# Mutating a minibinder against Regulator of G protein signaling 10

The target, Regulator of G protein signaling 10 (possibly just one domain of it): MEKINDGEGHPSSSHQTLKGTSKWAKSLESLLEDPEGVKRFREFLKKEFSEENVLFWLACEEFKKTQGKKQMQEKAKEIYMTFLSSKASSQVNVEGQSRLSETILETPHPLMFQKLQDQIFNLMKYDSYSRFLKSDIFLNHKKSEEQEENSPEAQTAAKRASRIYNT

The starting binder, an 83-residue miniprotein: MKKIEIDVSDLSDEELEELNEIMVEYYEKRIQKILAEKKMTPELRARYNRLLDYAQDTMMQIAEIFKAGKKNRKGKKVKFVIE

Co-folded model of the target and the binder:
């Protein structure tokens, strides 16, 4: 009689999310959702002279969250001048930015960069991201995570807490 | 697929902005439904890309009408693709 015939006792929303390098390795999307993942990926991209790709992607994400037409207009112009203009200091390699005229920059909307953002995401996904997962930056961080879990200090703290509250 | 032409001859700048927002919102909502699907099939990917193209074409059409100025809107029409 080891079979449990009752339904699951509770639909657990224990909110168990992947943490650290396991989350980063799941997908580029998951990496970009984690501030520490973004930090390490930017560090890797700096060494490859392509950090502007993730900076452009992130700027487009913030643009879509921007409230107010004036603020959107200012942000759209900033993104264009930083990443897309022929005089851009951090120009990204995308196609179709010539369709972003001065008039479109004056009348922005949330989807105006989406095609360009998708291009950069795919460039990173099929190039930089796979190399990042094999990089020393990623592997050293993963090793540090494993050592931190097994540290004597962490084990001692857990044992002391158990003694305090288990009486 | 349906193609509608909208006469913008008498629209103010504010009304033209509202039209642009309505048309692009139509595409944005359908894009969000595709992104909520469990799998991105090749068919859904193709439709996603078409919807983005329609949204960009809308923005370009409206931008050209803004650039021409209110005096030059007589007889102008905006294409709206419904899919």
């Amino acid at each position: 009689m080891e079979k449990i015939n009752d339904g699951e006792g509770h639909p657990s929303s224990s909110h168990q999310t992947l943490k650290g390098t396991s989350k980063w390795a799941k997908s580029l999307e998951s990496l970009l959702e984690d501030p520490e993942g973004v930090k390490r990926f930017r560090e890797f991209l700096k060494k490859e002279f392509s950090e502007e790709n993730v900076l452009f992607w992130l700027a487009c994400e913030e643009f879509k969250k921007t409230q107010g037409k004036k603020q959107m207009q200012e942000k759209a112009k900033e993104i264009y001048m930083t990443f897309l203009s022929s005089k851009a200091s951090s120009q990204v390699n995308v196609e179709g930015q010539s369709r972003l005229s001065e008039t479109i920059l004056e009348t922005p909307h949330p989807l105006m960069f989406q095609k360009l953002q998708d291009q950069i995401f795919n460039l990173m996904k099929y190039d930089s991201y796979s190399r990042f997962l094999k990089s020393d930056i990623f592997l050293n961080h993963k090793k540090s995570e494993e050592q931190e879990e097994n540290s004597p200090e962490a084990q001692t703290a857990a044992k002391r807490a158990s003694r305090i509250y288990n009486t | 697929m349906k193609k509608i032409e909208i006469d913008v001859s008498d629209l103010s700048d504010e009304e033209l902005e509202e039209l642009n927002e309505i048309m692009v919102e139509y595409y944005e909502k359908r894009i969000q439904k595709i992104l909520a699907e469990k799998k991105m099939t090749p068919e859904l990917r193709a439709r996603y890309n078409r919807l983005l193209d329609y949204a960009q074409d809308t923005m370009m059409q409206i931008a050209e009408i803004f650039k021409a100025g209110k005096k030059n809107r007589k007889g102008k029409k905006v294409k709206f693709v419904i899919e």

The site runs from target R99 to D118, across helices and loops. It mixes nonpolar side chains (I104, L111, M112) with polar ones (T103, T107, H109, Q114) and charges (R99, K115, D118). The binder's helix 2 covers most of it, while helix 1 reaches H109 and L111.

Every binding outcome here is a prediction drawn from computed models of the complex, with nothing measured. Each mutant is built on and compared with the template, the best design so far. Mutations always refer to the binder.

## I4L

Binder I4, in strand 1, has no steady contact with the target. In the predictions, I4L appears to be neutral for binding. Leucine stays out of contact too, so this conservative swap probably leaves the interface alone. The template keeps I4.

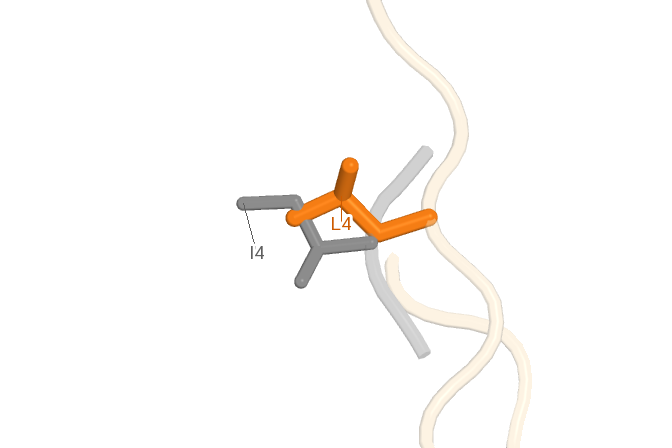
I4L, with the old side chain gray and the new one orange; target residues, blue in these close-ups, are too distant to appear here. Only one of the repeated predictions is pictured each time, with dashes for its possible hydrogen bonds; the discussion ignores those that don't recur across predictions.

## A63E

Binder A63, in helix 2, rests against target T103 and I104. A63E makes for a worse predicted binder. Glutamate keeps both neighbors and hydrogen-bonds to target S101, but the pose shifts. Helix 1 gains contacts with target P110 and L111, while binder D57 loses its salt bridge to target R99 and binder M59 leaves target M112. The spot may be too tight for a larger side chain, and A63 stays.

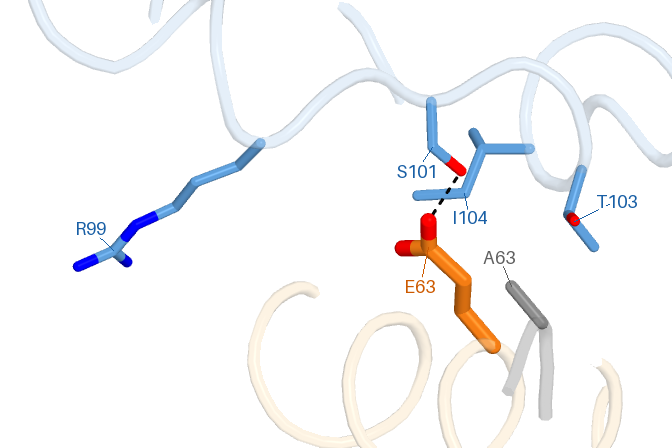
A63E with target R99, S101, T103 and I104.

## E17P

Binder E17, in helix 1, forms a salt bridge with target K69, outside the main site. E17P is likely an improvement in modeled binding. Proline gives up the bridge and makes no steady contact of its own. It restricts the backbone and usually disturbs helices, so it might alter the shape of helix 1, but the contacts do not explain the gain. This mutant becomes the template.

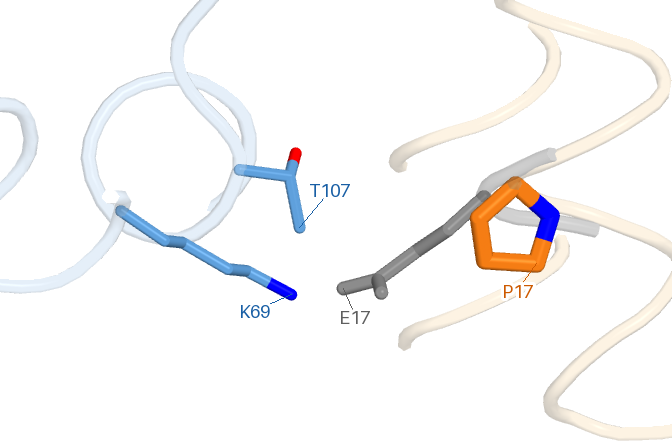
E17P with target K69 and T107.

## M59I

In the template, binder M59 on helix 2 lies against target I104, H109, L111 and M112. With M59I in the binder, predicted affinity falls sharply. Isoleucine retains only I104 and H109. Nearby, binder Q56 loses its hydrogen bond to target R99 and picks up target K115. Methionine is long and flexible, and a shorter, branched residue probably cannot span the same patch. M59 stays.

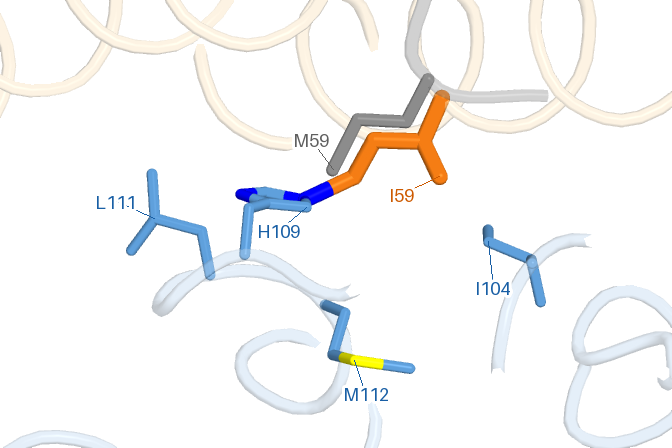
M59I with target I104, H109, L111 and M112.

## Q56L

Binder Q56, in helix 2, lies along target R99 and hydrogen-bonds to it. In the models, Q56L appears to boost binding. Leucine loses the hydrogen bond but touches target R99, M112 and K115. Binder D53 also gains a salt bridge and a backbone hydrogen bond to R99, and packs against K115.

Arginine and lysine have nonpolar stems beneath their charged tips. Leucine plausibly nestles between those stems and M112, leaving the tips to acidic partners. Q56L joins E17P in the template.

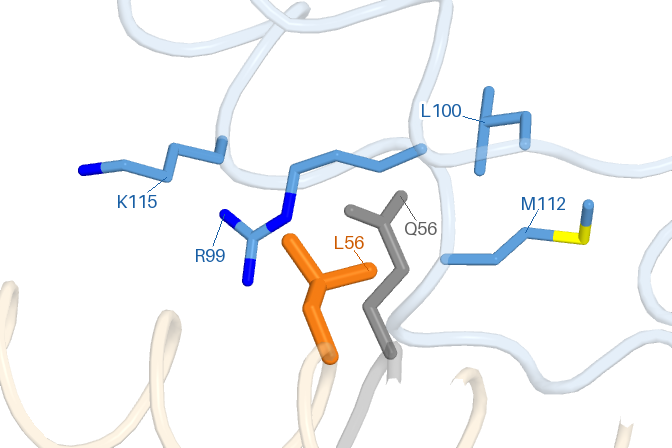
Q56L with target R99, L100, M112 and K115.

## L35M

Binder L35, in helix 1, only grazes target M1 and E2. L35M makes for an essentially unchanged binder in the predictions. Methionine has no steady contact here, suggesting a peripheral position. Binder M59 also loses target L111 and M112, a reminder that contacts can drop out of a model without a clear penalty. L35 stays.

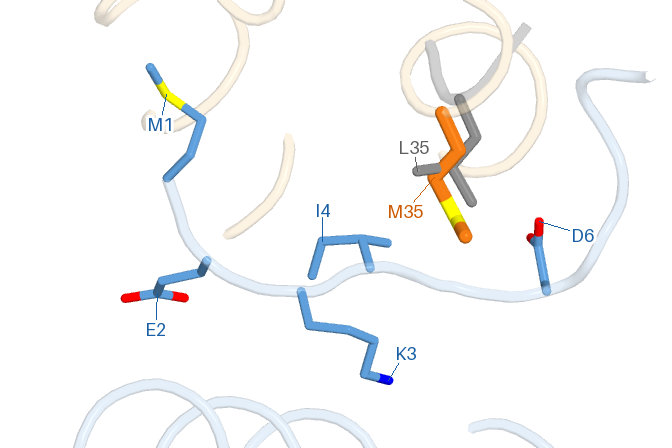
L35M with target M1, E2, K3, I4 and D6.

## F66K

Binder F66, in helix 2, touches target T107 in the starting design but has no steady contact in the current template. F66K is likely an improvement in predicted affinity. Lysine just brushes target T103 and T107, and binder D53 loses its backbone hydrogen bond to target R99. These changes hardly account for the gain, though a polar residue may suit this exposed edge better than an aromatic ring. The template now carries E17P+Q56L+F66K.

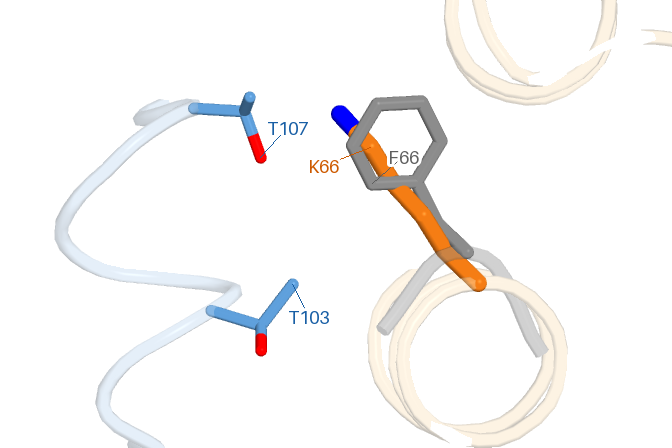
F66K with target T103 and T107.

## N20M

Binder N20, in helix 1, makes no lasting contact with the target. When N20M goes into the binder, computed affinity holds about level. Methionine reaches target H109, and binder K67 now touches target T103. Extra contact at the rim evidently need not pay off, and the template keeps N20.

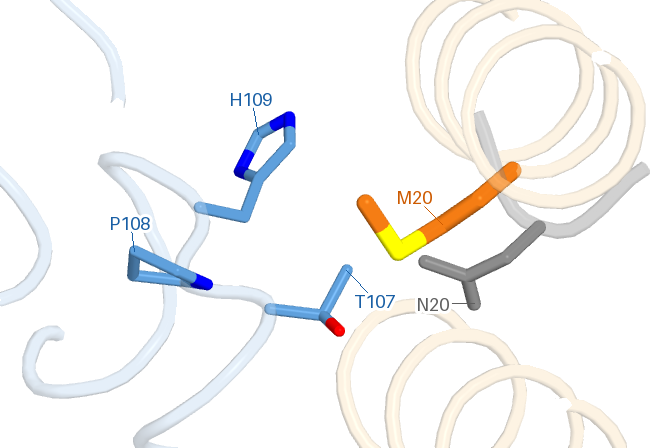
N20M with target T107, P108 and H109.

## M59I with L56 and K66 in place

Binder M59 still spans target I104, H109, L111 and M112. On this template, M59I appears to compromise predicted binding. Isoleucine touches only H109, and binder A63 loses target T103 and I104. New hydrogen bonds from binder E64 and K67 to T103 apparently do not compensate. Both backgrounds suggest that methionine's reach matters, so it stays.

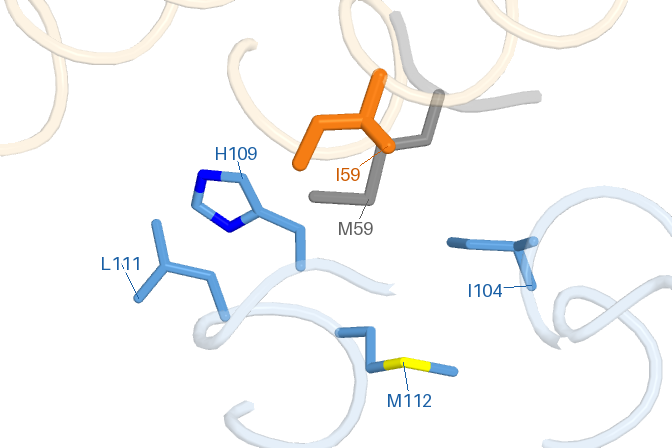
M59I on the updated template, with target I104, H109, L111 and M112.

## L56Y

Binder L56 sits among target R99, M112 and K115. L56Y makes for a far worse binder in the models. Tyrosine hydrogen-bonds to the backbone of target G96 and keeps R99 and K115, but loses M112. Binder M60 gains target I104, while binder D53 loses its salt bridge to R99 and its packing against K115. The ring probably fits this space poorly and disturbs its neighbors. L56 stays.

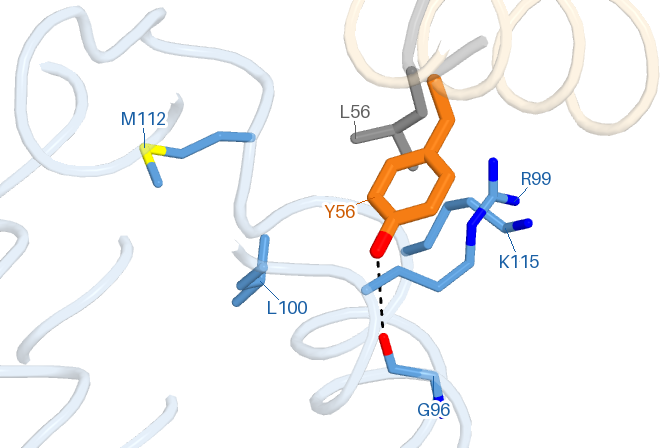
L56Y with target G96, R99, L100, M112 and K115.

## E28N

Binder E28, in helix 1, leans on target L111. E28N is likely a wash for predicted binding. Asparagine makes the same contact, so neither glutamate's charge nor its extra length seems important here. The template keeps E28.

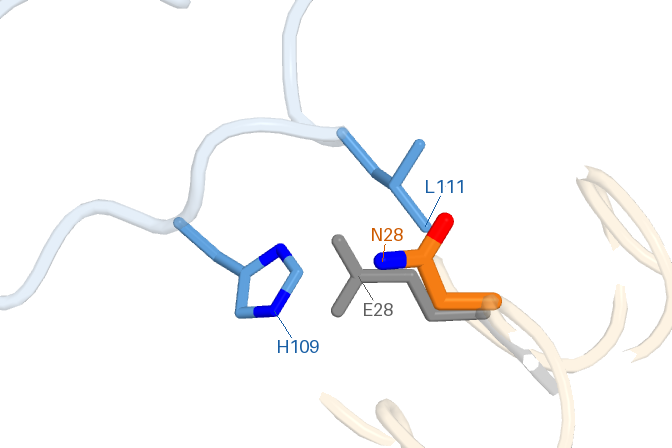
E28N with target H109 and L111.

## A63E with L56 and K66 in place

Binder A63 still faces target T103 and I104. With A63E in this template, modeled affinity falls. Glutamate keeps T103 and hydrogen-bonds to target T107, but leaves I104, and binder M59 loses target L111 and M112. In both backgrounds, a new hydrogen bond seems too little to offset the awkward fit of a larger, charged residue. A63 stays.

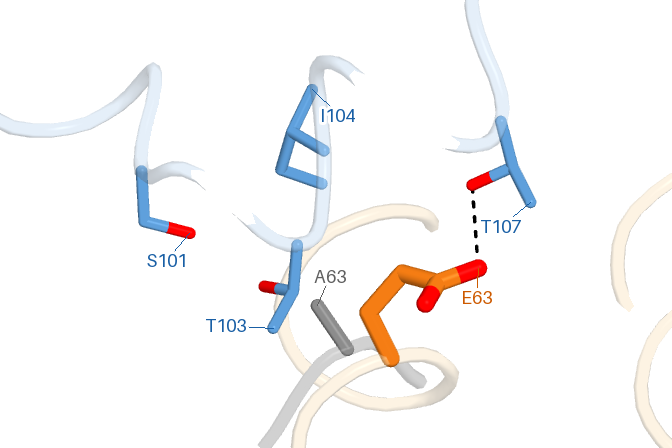
A63E on the updated template, with target S101, T103, I104 and T107.

## L52Y

Binder L52, in helix 2, packs against target Q114 and K115. In the predictions, L52Y appears to compromise binding severely. Tyrosine touches target M112 and K115 and hydrogen-bonds to the M112 backbone, but leaves Q114, and the pose shifts. Binder D53 loses its packing on K115, binder M59 loses M112, and binder M60 trades target R99 for I104. The bulky ring probably pushes helix 2 out of its seat. L52 stays.

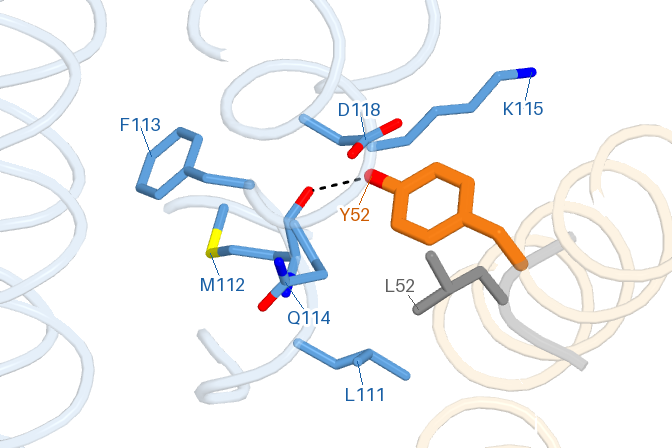
L52Y with target L111, M112, F113, Q114, K115 and D118.

## L56I

Binder L56 contacts target M112 as well as R99 and K115. L56I makes for a worse predicted binder. Isoleucine keeps R99 and K115 but misses M112, as glutamine and tyrosine do. It has leucine's atoms but branches closer to the backbone, so shape seems to matter beyond hydrophobicity alone. The template keeps leucine.

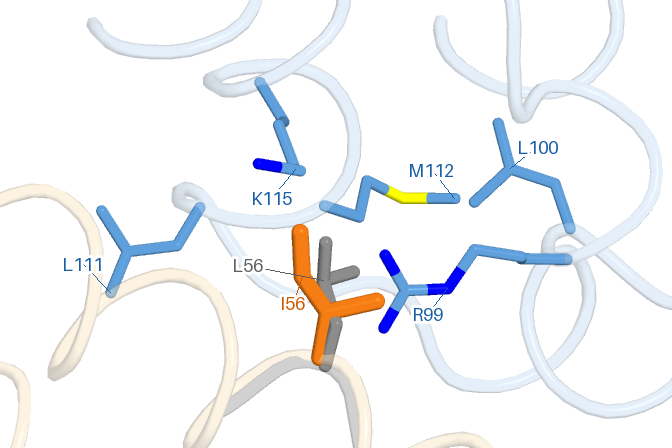
L56I with target R99, L100, L111, M112 and K115.

## A63V

Binder A63 offers only a methyl group to target T103 and I104. A63V is likely a setback for modeled binding. Valine keeps both contacts, while binder M59 loses target L111 and M112. That loss also occurs in the neutral L35M mutant, so it cannot be the whole explanation. Since uncharged valine and charged glutamate both fare worse, limited room is the simplest reading. A63 stays.

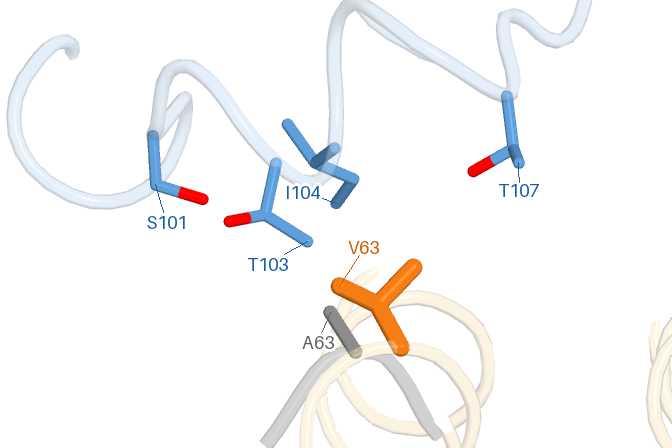
A63V with target S101, T103, I104 and T107.

## L52S

Binder L52 lays its nonpolar side chain along target Q114 and K115. When L52S goes into the binder, predicted affinity falls steeply. The complex cannot be modeled with confidence, so there are no reliable new contacts to read. Serine presumably leaves too little to pack with. Together with L52Y, this suggests a need for a medium-sized nonpolar residue, and L52 stays.

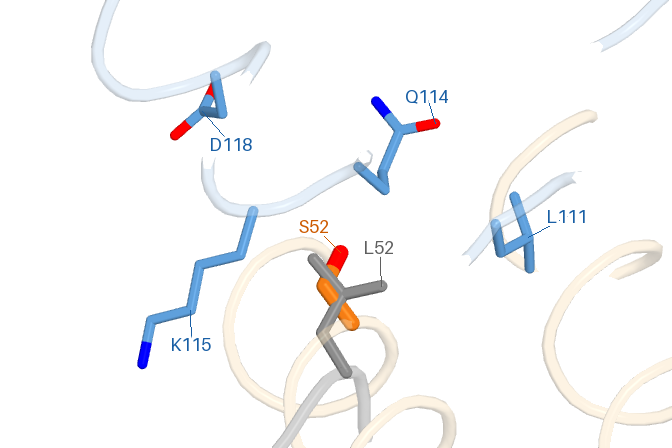
L52S with target L111, Q114, K115 and D118.

## K66R

Binder K66 lies just within reach of target T103 and T107. In the models, K66R appears to be neutral for binding. Arginine hydrogen-bonds to T107 without a clear benefit, perhaps because water competes for such an exposed bond. Either basic residue seems acceptable, and the template keeps lysine.

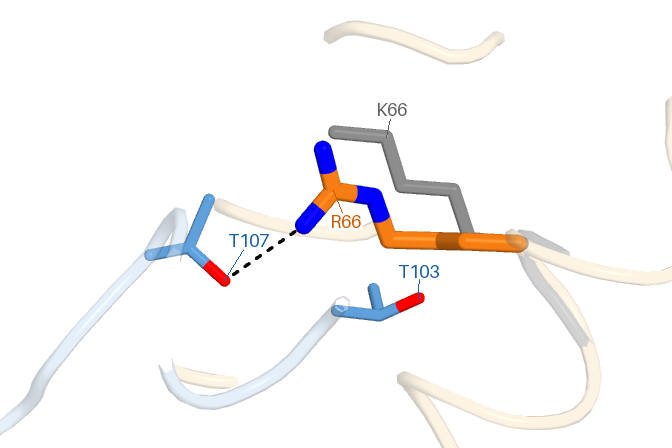
K66R with target T103 and T107, the old binder laid onto the new pose.

## The resulting design

The best design is E17P+Q56L+F66K: MKKIEIDVSDLSDEELPELNEIMVEYYEKRIQKILAEKKMTPELRARYNRLLDYALDTMMQIAEIKKAGKKNRKGKKVKFVIE

It is predicted to bind far better than the starting design, and its interface is modeled with confidence. Among its mutated residues, only L56 packs steadily against the target.

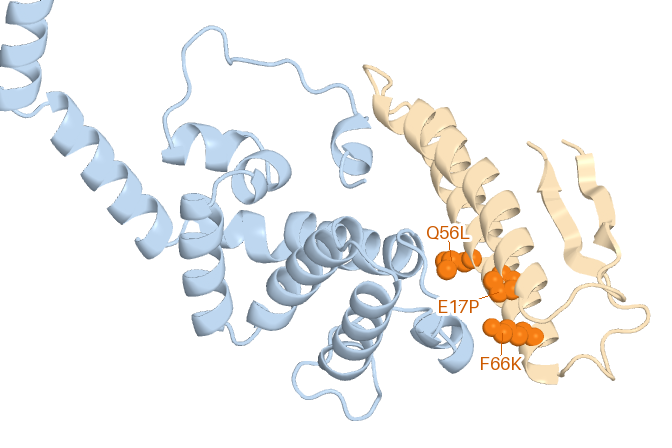
The whole final complex, with the target pale blue, the binder pale orange and side chains that differ from the start as orange spheres.

## What this target wants from a binder

The predictions favor an interface carried by well-fitted nonpolar side chains on binder helix 2. Position 52 prefers leucine against target Q114 and K115, and position 56 prefers leucine among target R99, M112 and K115. Position 59 favors a long, flexible methionine across target I104, H109, L111 and M112. Position 63 does best as a small alanine against target T103 and I104.

Around this core, binder D53 and D57 pair with target R99, and D53 also with target K115. Binder Y48 hydrogen-bonds to target D118, binder M60 lies along R99, and binder V24 touches target H109. None of these is mutated, so their importance is inferred from contacts alone.

The periphery is more forgiving, with neutral substitutions at binder positions 4, 20, 28 and 35. The models favor lysine or arginine at 66, and proline at 17 for reasons that remain unclear.

They disfavor tyrosine at 52 or 56, serine at 52, isoleucine at 56 or 59, and valine or glutamate at 63. In these predictions, an added hydrogen bond does not make up for a core side chain of the wrong size or shape.